Biochemist: The target is an SRPBCC domain-containing protein from Actinomycetes.

Target sequence: MSRHTGTAPTTPAASDTQHTYTLVRELDASAAEIFAAWTTPERYERWAGAEPGSVRMDVRPGGAWQAVMLVPGGQRAPIGGTYREVESGRRLVLDMELPGEAEPTVMTMELAERSQGAERPEGGRTRLTLSQVCASAAERDMAEEGSGMLLDSLTAHLAER

Starting minibinder: MSTKEKLKEILKDPSRKRFFDLLVKDVNEEKGVDFDEESFLDYIIENPDSVDFYKFVRINKII

Predicted starting complex, target first:
């Protein structure tokens, strides 16, 4: 970014232009099951709270995803975006496009299954890491709070077994 | 019950209320305005295609 026009622009990886949160969860589920919960439309719509039948996913780099979130009072909130990276059972990077914003927000989910230390017959525990780069500290704090609630819903979904 | 009344019911959950208050604060600072809970709810209900409405819906998993 010599001139990215910003001037006095160093690549400020740790400054105002890159506000990041990272959430970590230890889940009693295999990495494959967690990945499937995130990439299977019928499962995603249940745990993430989308209108039944509205979720579509082309789970590959460059593939599109879309969902319709239901708002109390009957309003519908279409959302969608594109998968950037797809590594089954390990890593998912996707963007979300919001009406009226010039740039998508990008979320990264990573899974690390622990084969040792697991006591369950199904194989083990998985460390899920969810991160997002946000445009501002305020947006980061809000997104972190919302993503925490999303991960709580995922945890509850997985525990129903 | 009205849309606004339904939204007020979801704000009884402490985590959702905390997120809501952060969003209101951020919007007030960005726009130079002074929304409270009532007026912000009116604002997003009347502006369902706004970025602020989608932030409210997307991050909260509004269900």
């Amino acid at each position: 970014m010599s001139r990215h026009t910003g001037t006095a622009p160093t690549t400020p990886a740790a400054s105002d232009t890159q506000h990041t949160y990272t959430l970590v969860r230890e889940l009693d589920a295999s990495a494959a099951e967690i990945f499937a919960a995130w990439t299977t439309p019928e499962r995603y719509e249940r745990w993430a709270g989308a209108e039944p039948g509205s979720v579509r996913m082309d789970v590959r780099p460059g593939g599109a995803w879309q969902a319709v979130m239901l708002v109390p009072g009957g309003q519908r909130a279409p959302i969608g975006g594109t998968y950037r990276e797809v590594e089954s059972g390990r890593r998912l990077v996707l963007d979300m496009e919001l009406p009226g914003e010039a740039e998508p927000t990008v979320m990264t989910m990573e899974l690390a299954e622990r084969s040792q230390g697991a006591e369950r017959p199904e194989g083990g525990r998985t460390r899920l890491t969810l991160s997002q780069v946000c445009a501002s500290a305020a947006e980061r704090d809000m997104a972190e709070e919302g993503s925490g609630m999303l991960l709580d819903s995922l945890t509850a979904h997985l525990a129903e077994r | 019950m009205s849309t606004k009344e339904k939204l007020k019911e979801i704000l009884k959950d402490p985590s959702r209320k905390r997120f809501f208050d952060l969003l209101v604060k951020d919007v007030n600072e960005e726009k130079g305005v002074d929304f409270d809970e009532e007026s912000f709810l009116d604002y997003i209900i009347e502006n369902p295609d706004s970025v602020d409405f989608y932030k409210f819906v997307r991050i909260n998993k509004i269900i």

All structures and binding outcomes here are computed predictions, not measurements.

The first trial changes the binder's phenylalanine 53 to serine. Is that worth synthesizing for tighter binding?

Structural biologist: Phe53 is in helix 4, with unknown contacts because the starting design cannot be placed reliably on the target. No, the variant is predicted to bind worse. Its placement is also uncertain, so I can only suspect that the aromatic ring is useful.

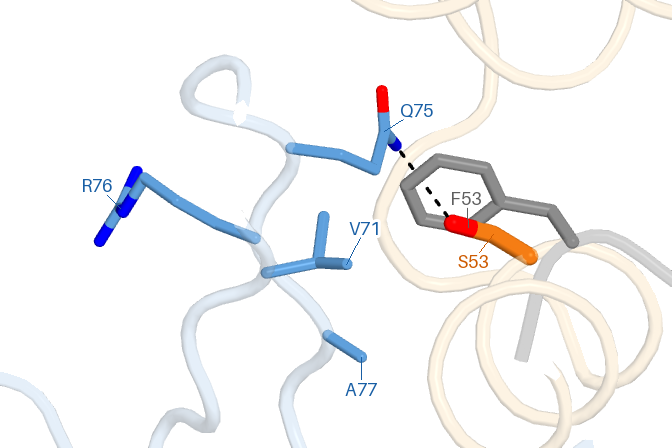
Phenylalanine 53 to serine, with the old side chain gray, the new one orange, and target Val71, Gln75, Arg76 and Ala77 blue. Throughout, dashed lines are the polar contacts of just the one model drawn; the discussion ignores those that don't recur across predictions.

Biochemist: How would binding shift with lysine 6 to histidine, in helix 1?

Structural biologist: Lys6 has no assignable partner, and predicted binding stays about the same. There is still no dependable pose, so the starting design remains the current lead.

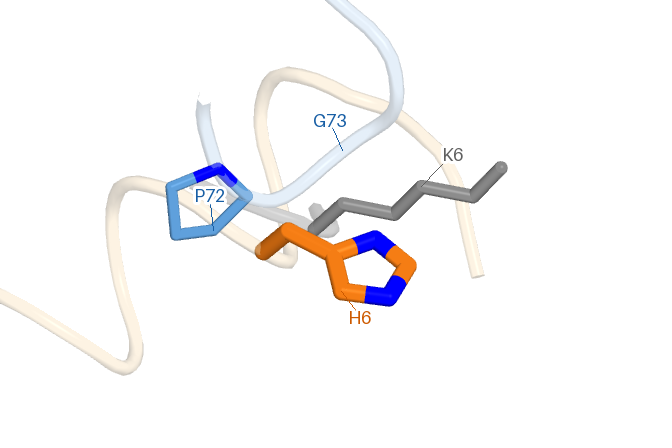
Lysine 6 to histidine, with target Pro72 and Gly73.

Biochemist: With tyrosine 54 to aspartate, in helix 4, is binding tightened or loosened?

Structural biologist: Loosened, the prediction suggests. Trading a large ring for a short, charged group may remove useful surface, but neither residue has trustworthy contacts to confirm that.

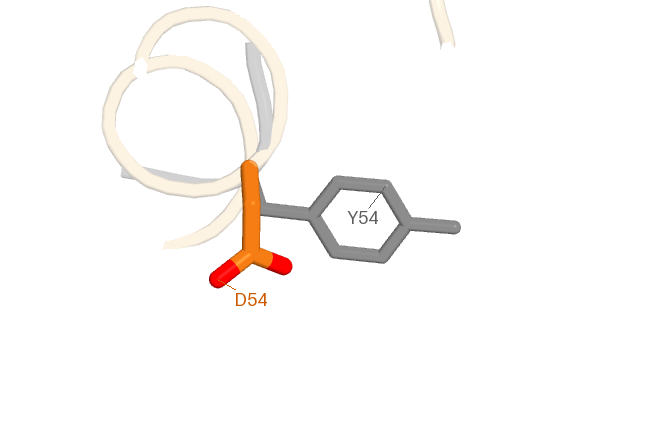
Tyrosine 54 to aspartate, with the old binder laid onto the new pose and no target residue near enough to draw.

Biochemist: Is arginine 16 to tyrosine, in helix 2, worth making?

Structural biologist: Probably not; computed binding looks unchanged. Replacing the charge with a ring leaves the binder's placement unresolved.

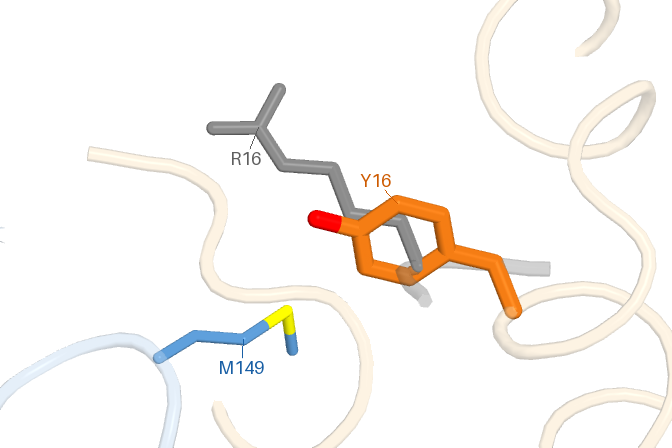
Arginine 16 to tyrosine, with target Met149.

Biochemist: What shift would follow from leucine 22 to isoleucine, isoleucine 45 to phenylalanine and arginine 58 to serine together?

Structural biologist: These lie in helices 2, 3 and 4, respectively. Binding is expected to weaken. With simultaneous mutations and no reliable interface, I cannot single out a cause.

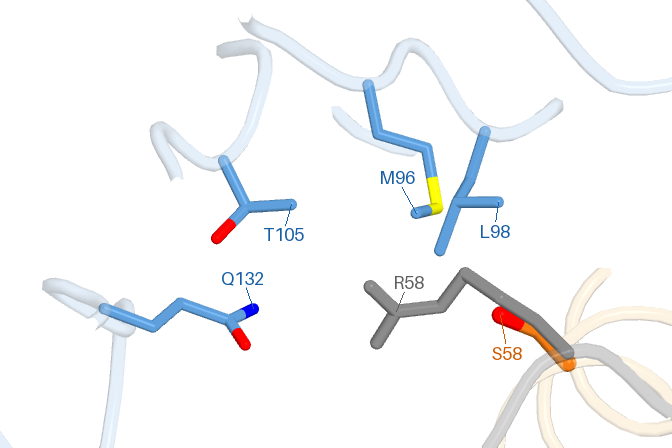
Arginine 58 to serine, with target Met96, Leu98, Thr105 and Gln132.

Biochemist: Does lysine 6 to glutamine tighten or loosen binding?

Structural biologist: Seemingly neither, as modelled, and the pose stays uncertain. Together with the histidine result, this suggests that the starting design gains little from a positive charge here.

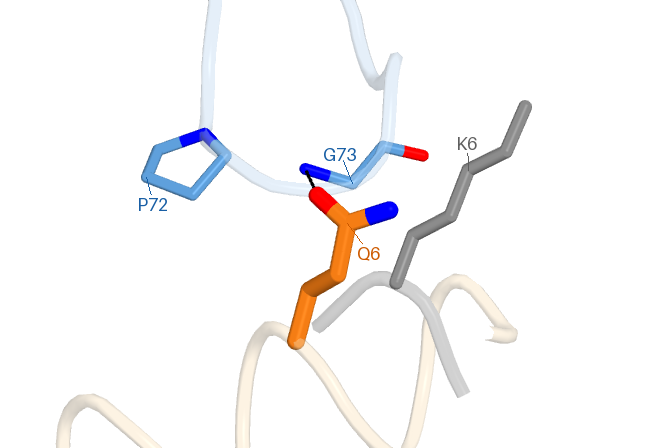
Lysine 6 to glutamine, with target Pro72 and Gly73.

Biochemist: Would you synthesize a variant with phenylalanine 19 to glutamate, valine 51 to methionine and valine 57 to aspartate?

Structural biologist: Phe19 is in helix 2 and both valines are in helix 4, with no established partners. No, predicted binding is worse. Putting acids at two hydrophobic positions may be costly, though there is no credible pose to check.

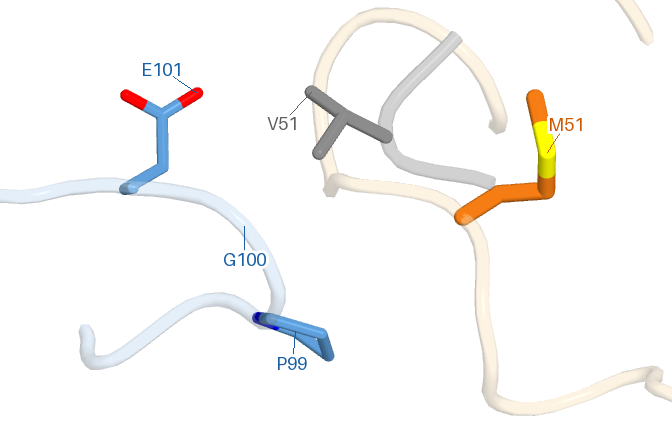
Valine 51 to methionine, with target Pro99, Gly100 and Glu101.

Biochemist: How would binding respond to serine 15 to alanine, phenylalanine 53 to leucine and asparagine 60 to histidine?

Structural biologist: Ser15 belongs to helix 2 and the others to helix 4. Binding would likely weaken, according to the prediction. Both variants lacking Phe53 fare worse, but this one has other mutations and no dependable contacts. The starting design is still the current lead.

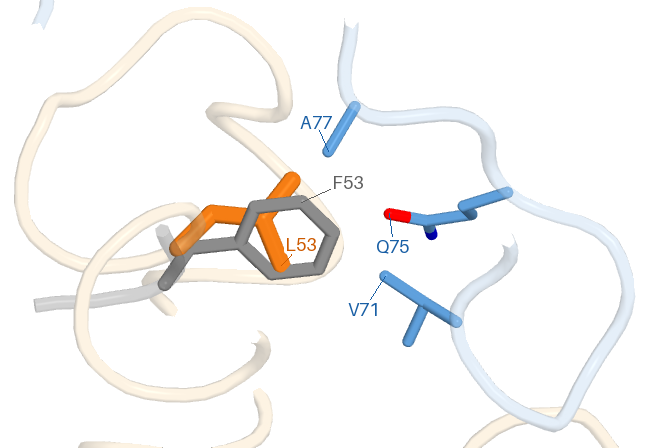
Phenylalanine 53 to leucine, with target Val71, Gln75 and Ala77.

Biochemist: With phenylalanine 19 to isoleucine, isoleucine 59 to phenylalanine and isoleucine 63 to alanine, is binding tightened or loosened?

Structural biologist: These sit in helix 2, helix 4 and the tail, again without known partners. Predicted binding is greatly tightened, and this becomes the current lead.

The binder now has a well-defined pose. Its Ile19 rests against target Met142 and Glu145, its Phe59 against target Glu139, Met142 and Ala143, and its Ala63 against target Gly49. Two hydrophobic side chains thus converge on one target helix. Redistributing their bulk may improve the fit around Met142, though no mutation can take sole credit.

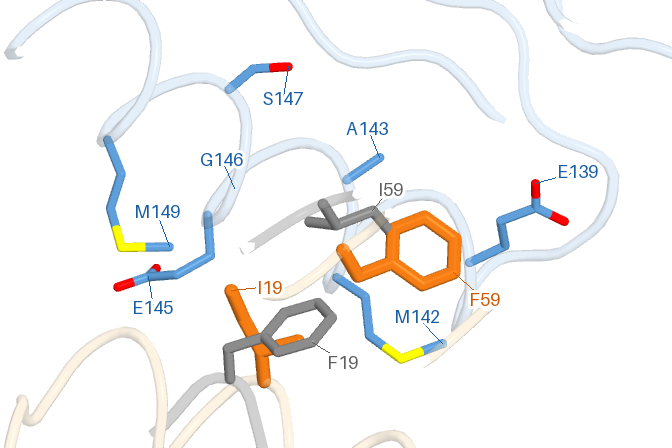
Phenylalanine 19 to isoleucine and isoleucine 59 to phenylalanine, with target residues including Glu139, Met142, Ala143 and Glu145.

Biochemist: Is adding valine 57 to tyrosine worth a synthesis?

Structural biologist: Val57 nestles among target Met69, Val71 and Ala77. No, the variant is expected to bind worse. Tyr57 keeps only Val71, while binder Thr3 and Val51 lose target Gly73 and Gly100, respectively. The ring is probably too bulky for this patch of strands and displaces its neighbors.

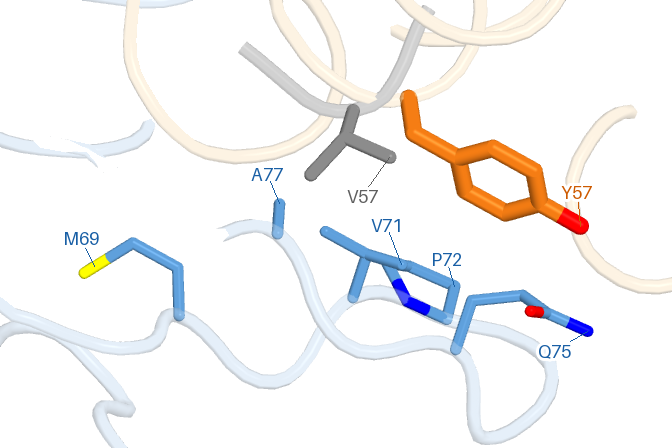
Valine 57 to tyrosine, with target residues including Met69, Val71 and Ala77.

Biochemist: How would binding shift with tyrosine 54 to tryptophan, arginine 58 to asparagine and alanine 63 to valine?

Structural biologist: Tyr54 covers target Ala77, Pro78, Leu98 and Pro99. Arg58 lies along target Met96 and Leu98 and forms a salt bridge with Glu139, while Ala63 meets target Gly49. Modelled binding weakens.

Trp54 retains only Pro99, and Asn58 just grazes Met96, without the salt bridge. Val63 keeps Gly49, and binder Val51 gains target Pro99. Asparagine lacks arginine's reach and charge, and tryptophan may fit poorly, so either could contribute.

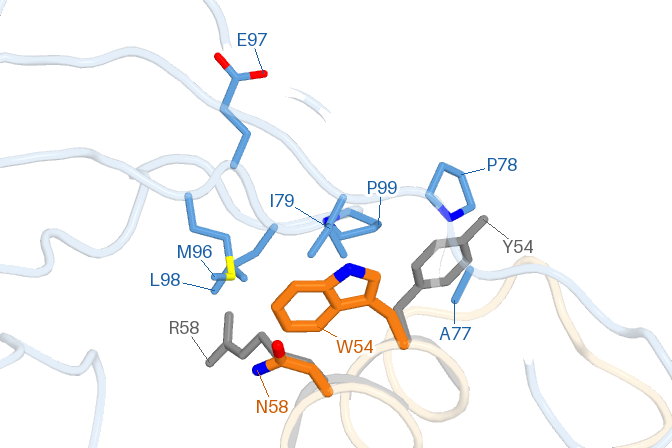
Tyrosine 54 to tryptophan and arginine 58 to asparagine, with target residues including Ala77, Pro78, Met96, Leu98 and Pro99.

Biochemist: Does isoleucine 10 to phenylalanine tighten or loosen things?

Structural biologist: Ile10, in helix 1, touches Pro72 in a target loop. Binding tightens in the prediction, and Phe10 joins the current lead.

The ring also meets Pro72, and aromatic faces often stack well on proline. Elsewhere, binder Phe53, Arg58 and Lys61 gain target Ala77, Thr105 and Met69, respectively, while binder Asp26, Ile62 and Ala63 lose target Ala138, Pro72 and Gly49. The benefit may therefore come partly from the whole binder resettling.

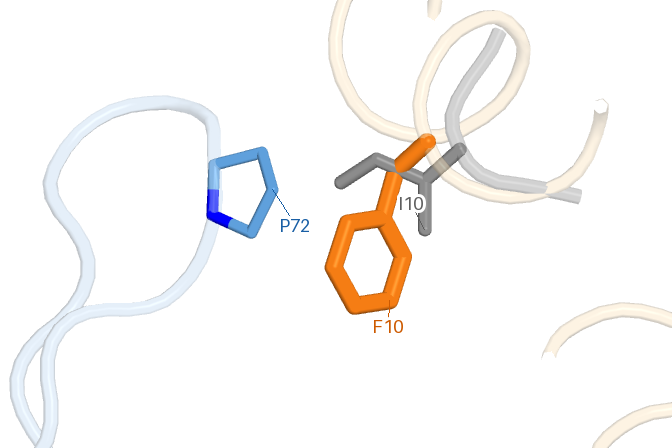
Isoleucine 10 to phenylalanine, with target Pro72.

Biochemist: Is it worth making leucine 7 to arginine, isoleucine 19 to threonine and lysine 55 to glutamate together?

Structural biologist: Leu7, in helix 1, contacts target Pro72. Ile19 contacts target Met142 and Glu145, and Lys55, in helix 4, brushes target Glu101. No, predicted binding is far worse.

The binder can no longer be placed reliably. Two hydrophobic contact residues become charged or polar, and Glu55 puts an acid near a target acid. Any of these could contribute.

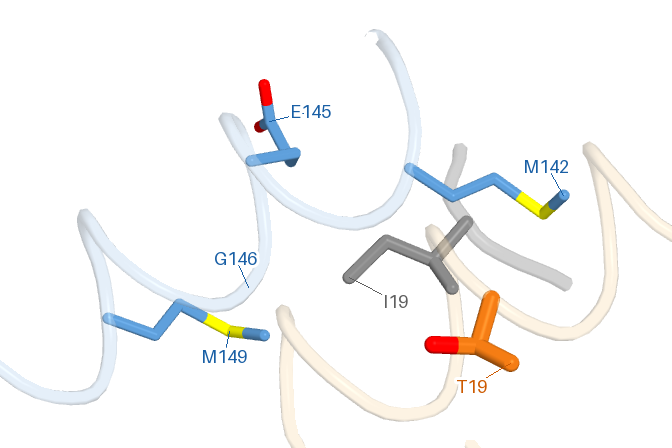
Isoleucine 19 to threonine, with the variant laid onto the earlier design's pose beside target Met142, Glu145, Gly146 and Met149.

Biochemist: Which way would binding move with leucine 22 to isoleucine, lysine 61 to phenylalanine and isoleucine 62 to valine?

Structural biologist: Leu22 touches target Asp141 and Met142. In helix 4, Lys61 meets target Met69 and hydrogen-bonds to the backbone of Leu70, while Ile62 sits against target Met69, Ile79 and Met96. Binding is predicted to strengthen, and all three mutations enter the current lead.

Ile22 now meets target Ala138 and Met142, Phe61 keeps Met69 without the hydrogen bond, and Val62 keeps the same partners. Binder Arg18 gains contact with target Glu145, and binder Arg58 hydrogen-bonds to target Gln132. An aromatic ring against methionine is plausibly favorable, but its effect is not isolated.

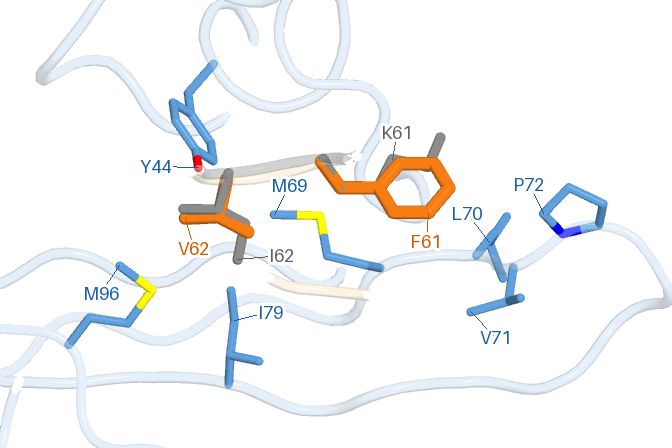
Isoleucine 62 to valine and lysine 61 to phenylalanine, with target residues including Met69, Leu70, Ile79 and Met96.

Biochemist: With threonine 3 to methionine, is binding tighter or looser?

Structural biologist: Thr3, in helix 1, touches target Gly73. Seemingly neither; computed binding is about level, so Thr3 stays. Met3 reaches target Gln75 as well, but that extra contact may be too exposed to matter.

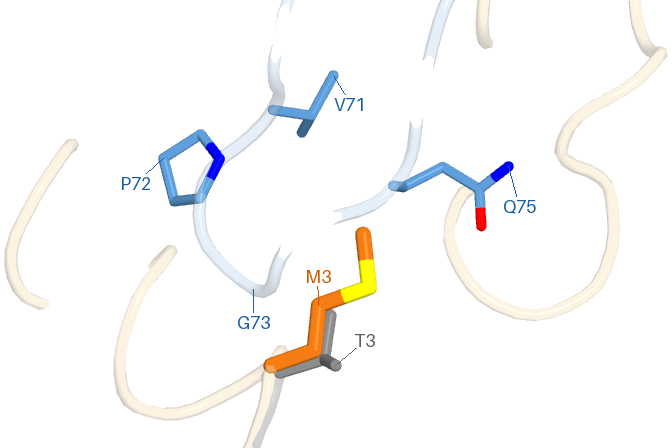
Threonine 3 to methionine, with target Val71, Pro72, Gly73 and Gln75.

Biochemist: Would valine 51 to glutamate, lysine 55 to tyrosine and valine 57 to tyrosine together merit synthesis?

Structural biologist: In the current lead, Val51 meets target Gly100, Lys55 forms a salt bridge with target Glu139, and Val57 contacts target Met69 and Ala77. No, expected binding is much weaker.

Glu51 and Tyr55 only skim the target loop around Pro99, and the salt bridge disappears. Tyr57 again touches only target Val71. Binder Ile22 gains target Asp141, but binder Phe53 loses target Val71 and Ala77, and binder Lys6 loses target Pro72. Tyr57 is unfavorable alone in the earlier trial, and the lost charge pair may compound that.

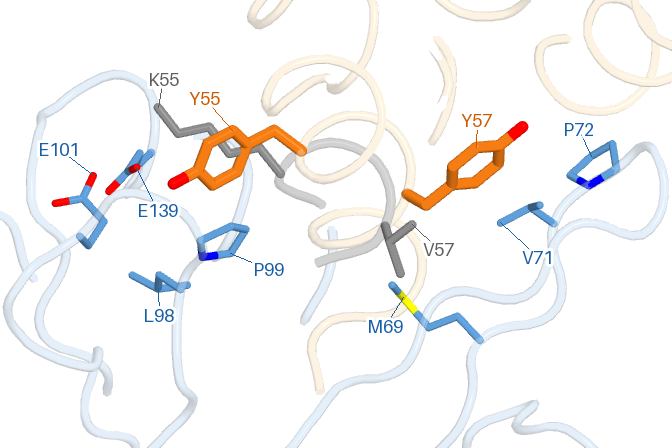
Valine 57 to tyrosine and lysine 55 to tyrosine, with target residues including Met69, Val71, Pro99 and Glu139.

Biochemist: How would binding shift with lysine 6 to arginine, serine 15 to threonine and isoleucine 19 to leucine?

Structural biologist: Lys6 rests on target Pro72. Ser15 hydrogen-bonds to target Glu145 and touches Met149, and Ile19 meets target Met142 and Glu145. Predicted binding weakens sharply.

Arg6 moves to target Gly73, Thr15 keeps only Met149, and Leu19 retains both partners. Binder Arg18, Ile22 and Phe61 lose their packing against target Glu145, Ala138 and Met69, respectively, though binder Thr3, Asp26 and Arg58 gain contacts. The lost hydrogen bond or altered branching may matter, but the contacts do not fully explain so large a drop from such conservative mutations.

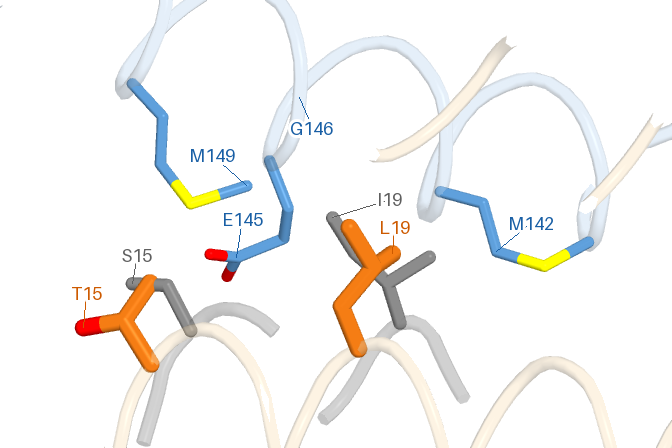
Isoleucine 19 to leucine and serine 15 to threonine, with target Met142, Glu145, Gly146 and Met149.

Biochemist: Which design comes out best overall?

Structural biologist: The current lead, which carries Phe10, Ile19, Ile22, Phe59, Phe61, Val62 and Ala63. It has a confidently modelled interface and is predicted to bind far better than the start.

Final sequence: MSTKEKLKEFLKDPSRKRIFDILVKDVNEEKGVDFDEESFLDYIIENPDSVDFYKFVRFNFVA

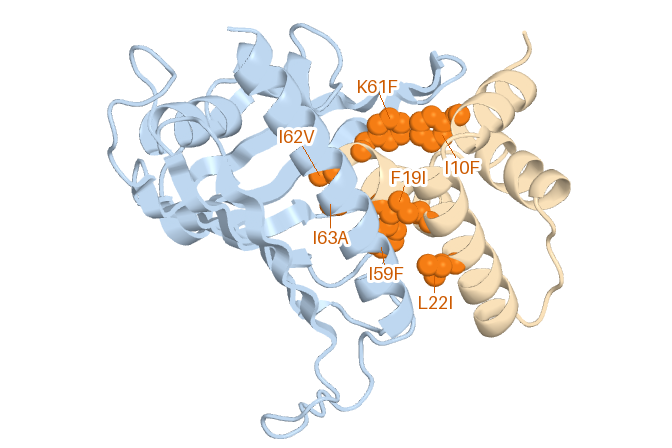
The whole final complex, with the target pale blue, the binder pale orange and the side chains that differ from the start as orange spheres.

Biochemist: So what does this target want from a binder?

Structural biologist: The predictions favor closely fitted hydrophobic side chains on three surfaces. Around Met142 on the target helix, the binder offers branched Ile19 and Ile22 and aromatic Phe59. Across the target strands bearing Met69, Ala77, Ile79 and Met96, it offers rings at 53, 54 and 61 and compact valines at 57 and 62. At the target's Pro72 loop, it offers Leu7 and Phe10, the latter being the only improvement traced to a single mutation.

They also favor polar partners for the target's acids: binder Lys55 and Arg58 for Glu139, and binder Ser15 and Arg18 for Glu145.

On the binder, they argue against tyrosine at 57 and, in the starting design, serine at 53 or aspartate at 54. More tentatively, since those mutations come in groups, they discourage polar residues at 7 and 19, removing the positive charges at 55 and 58, and assuming that similar side chains are interchangeable around 15 and 19.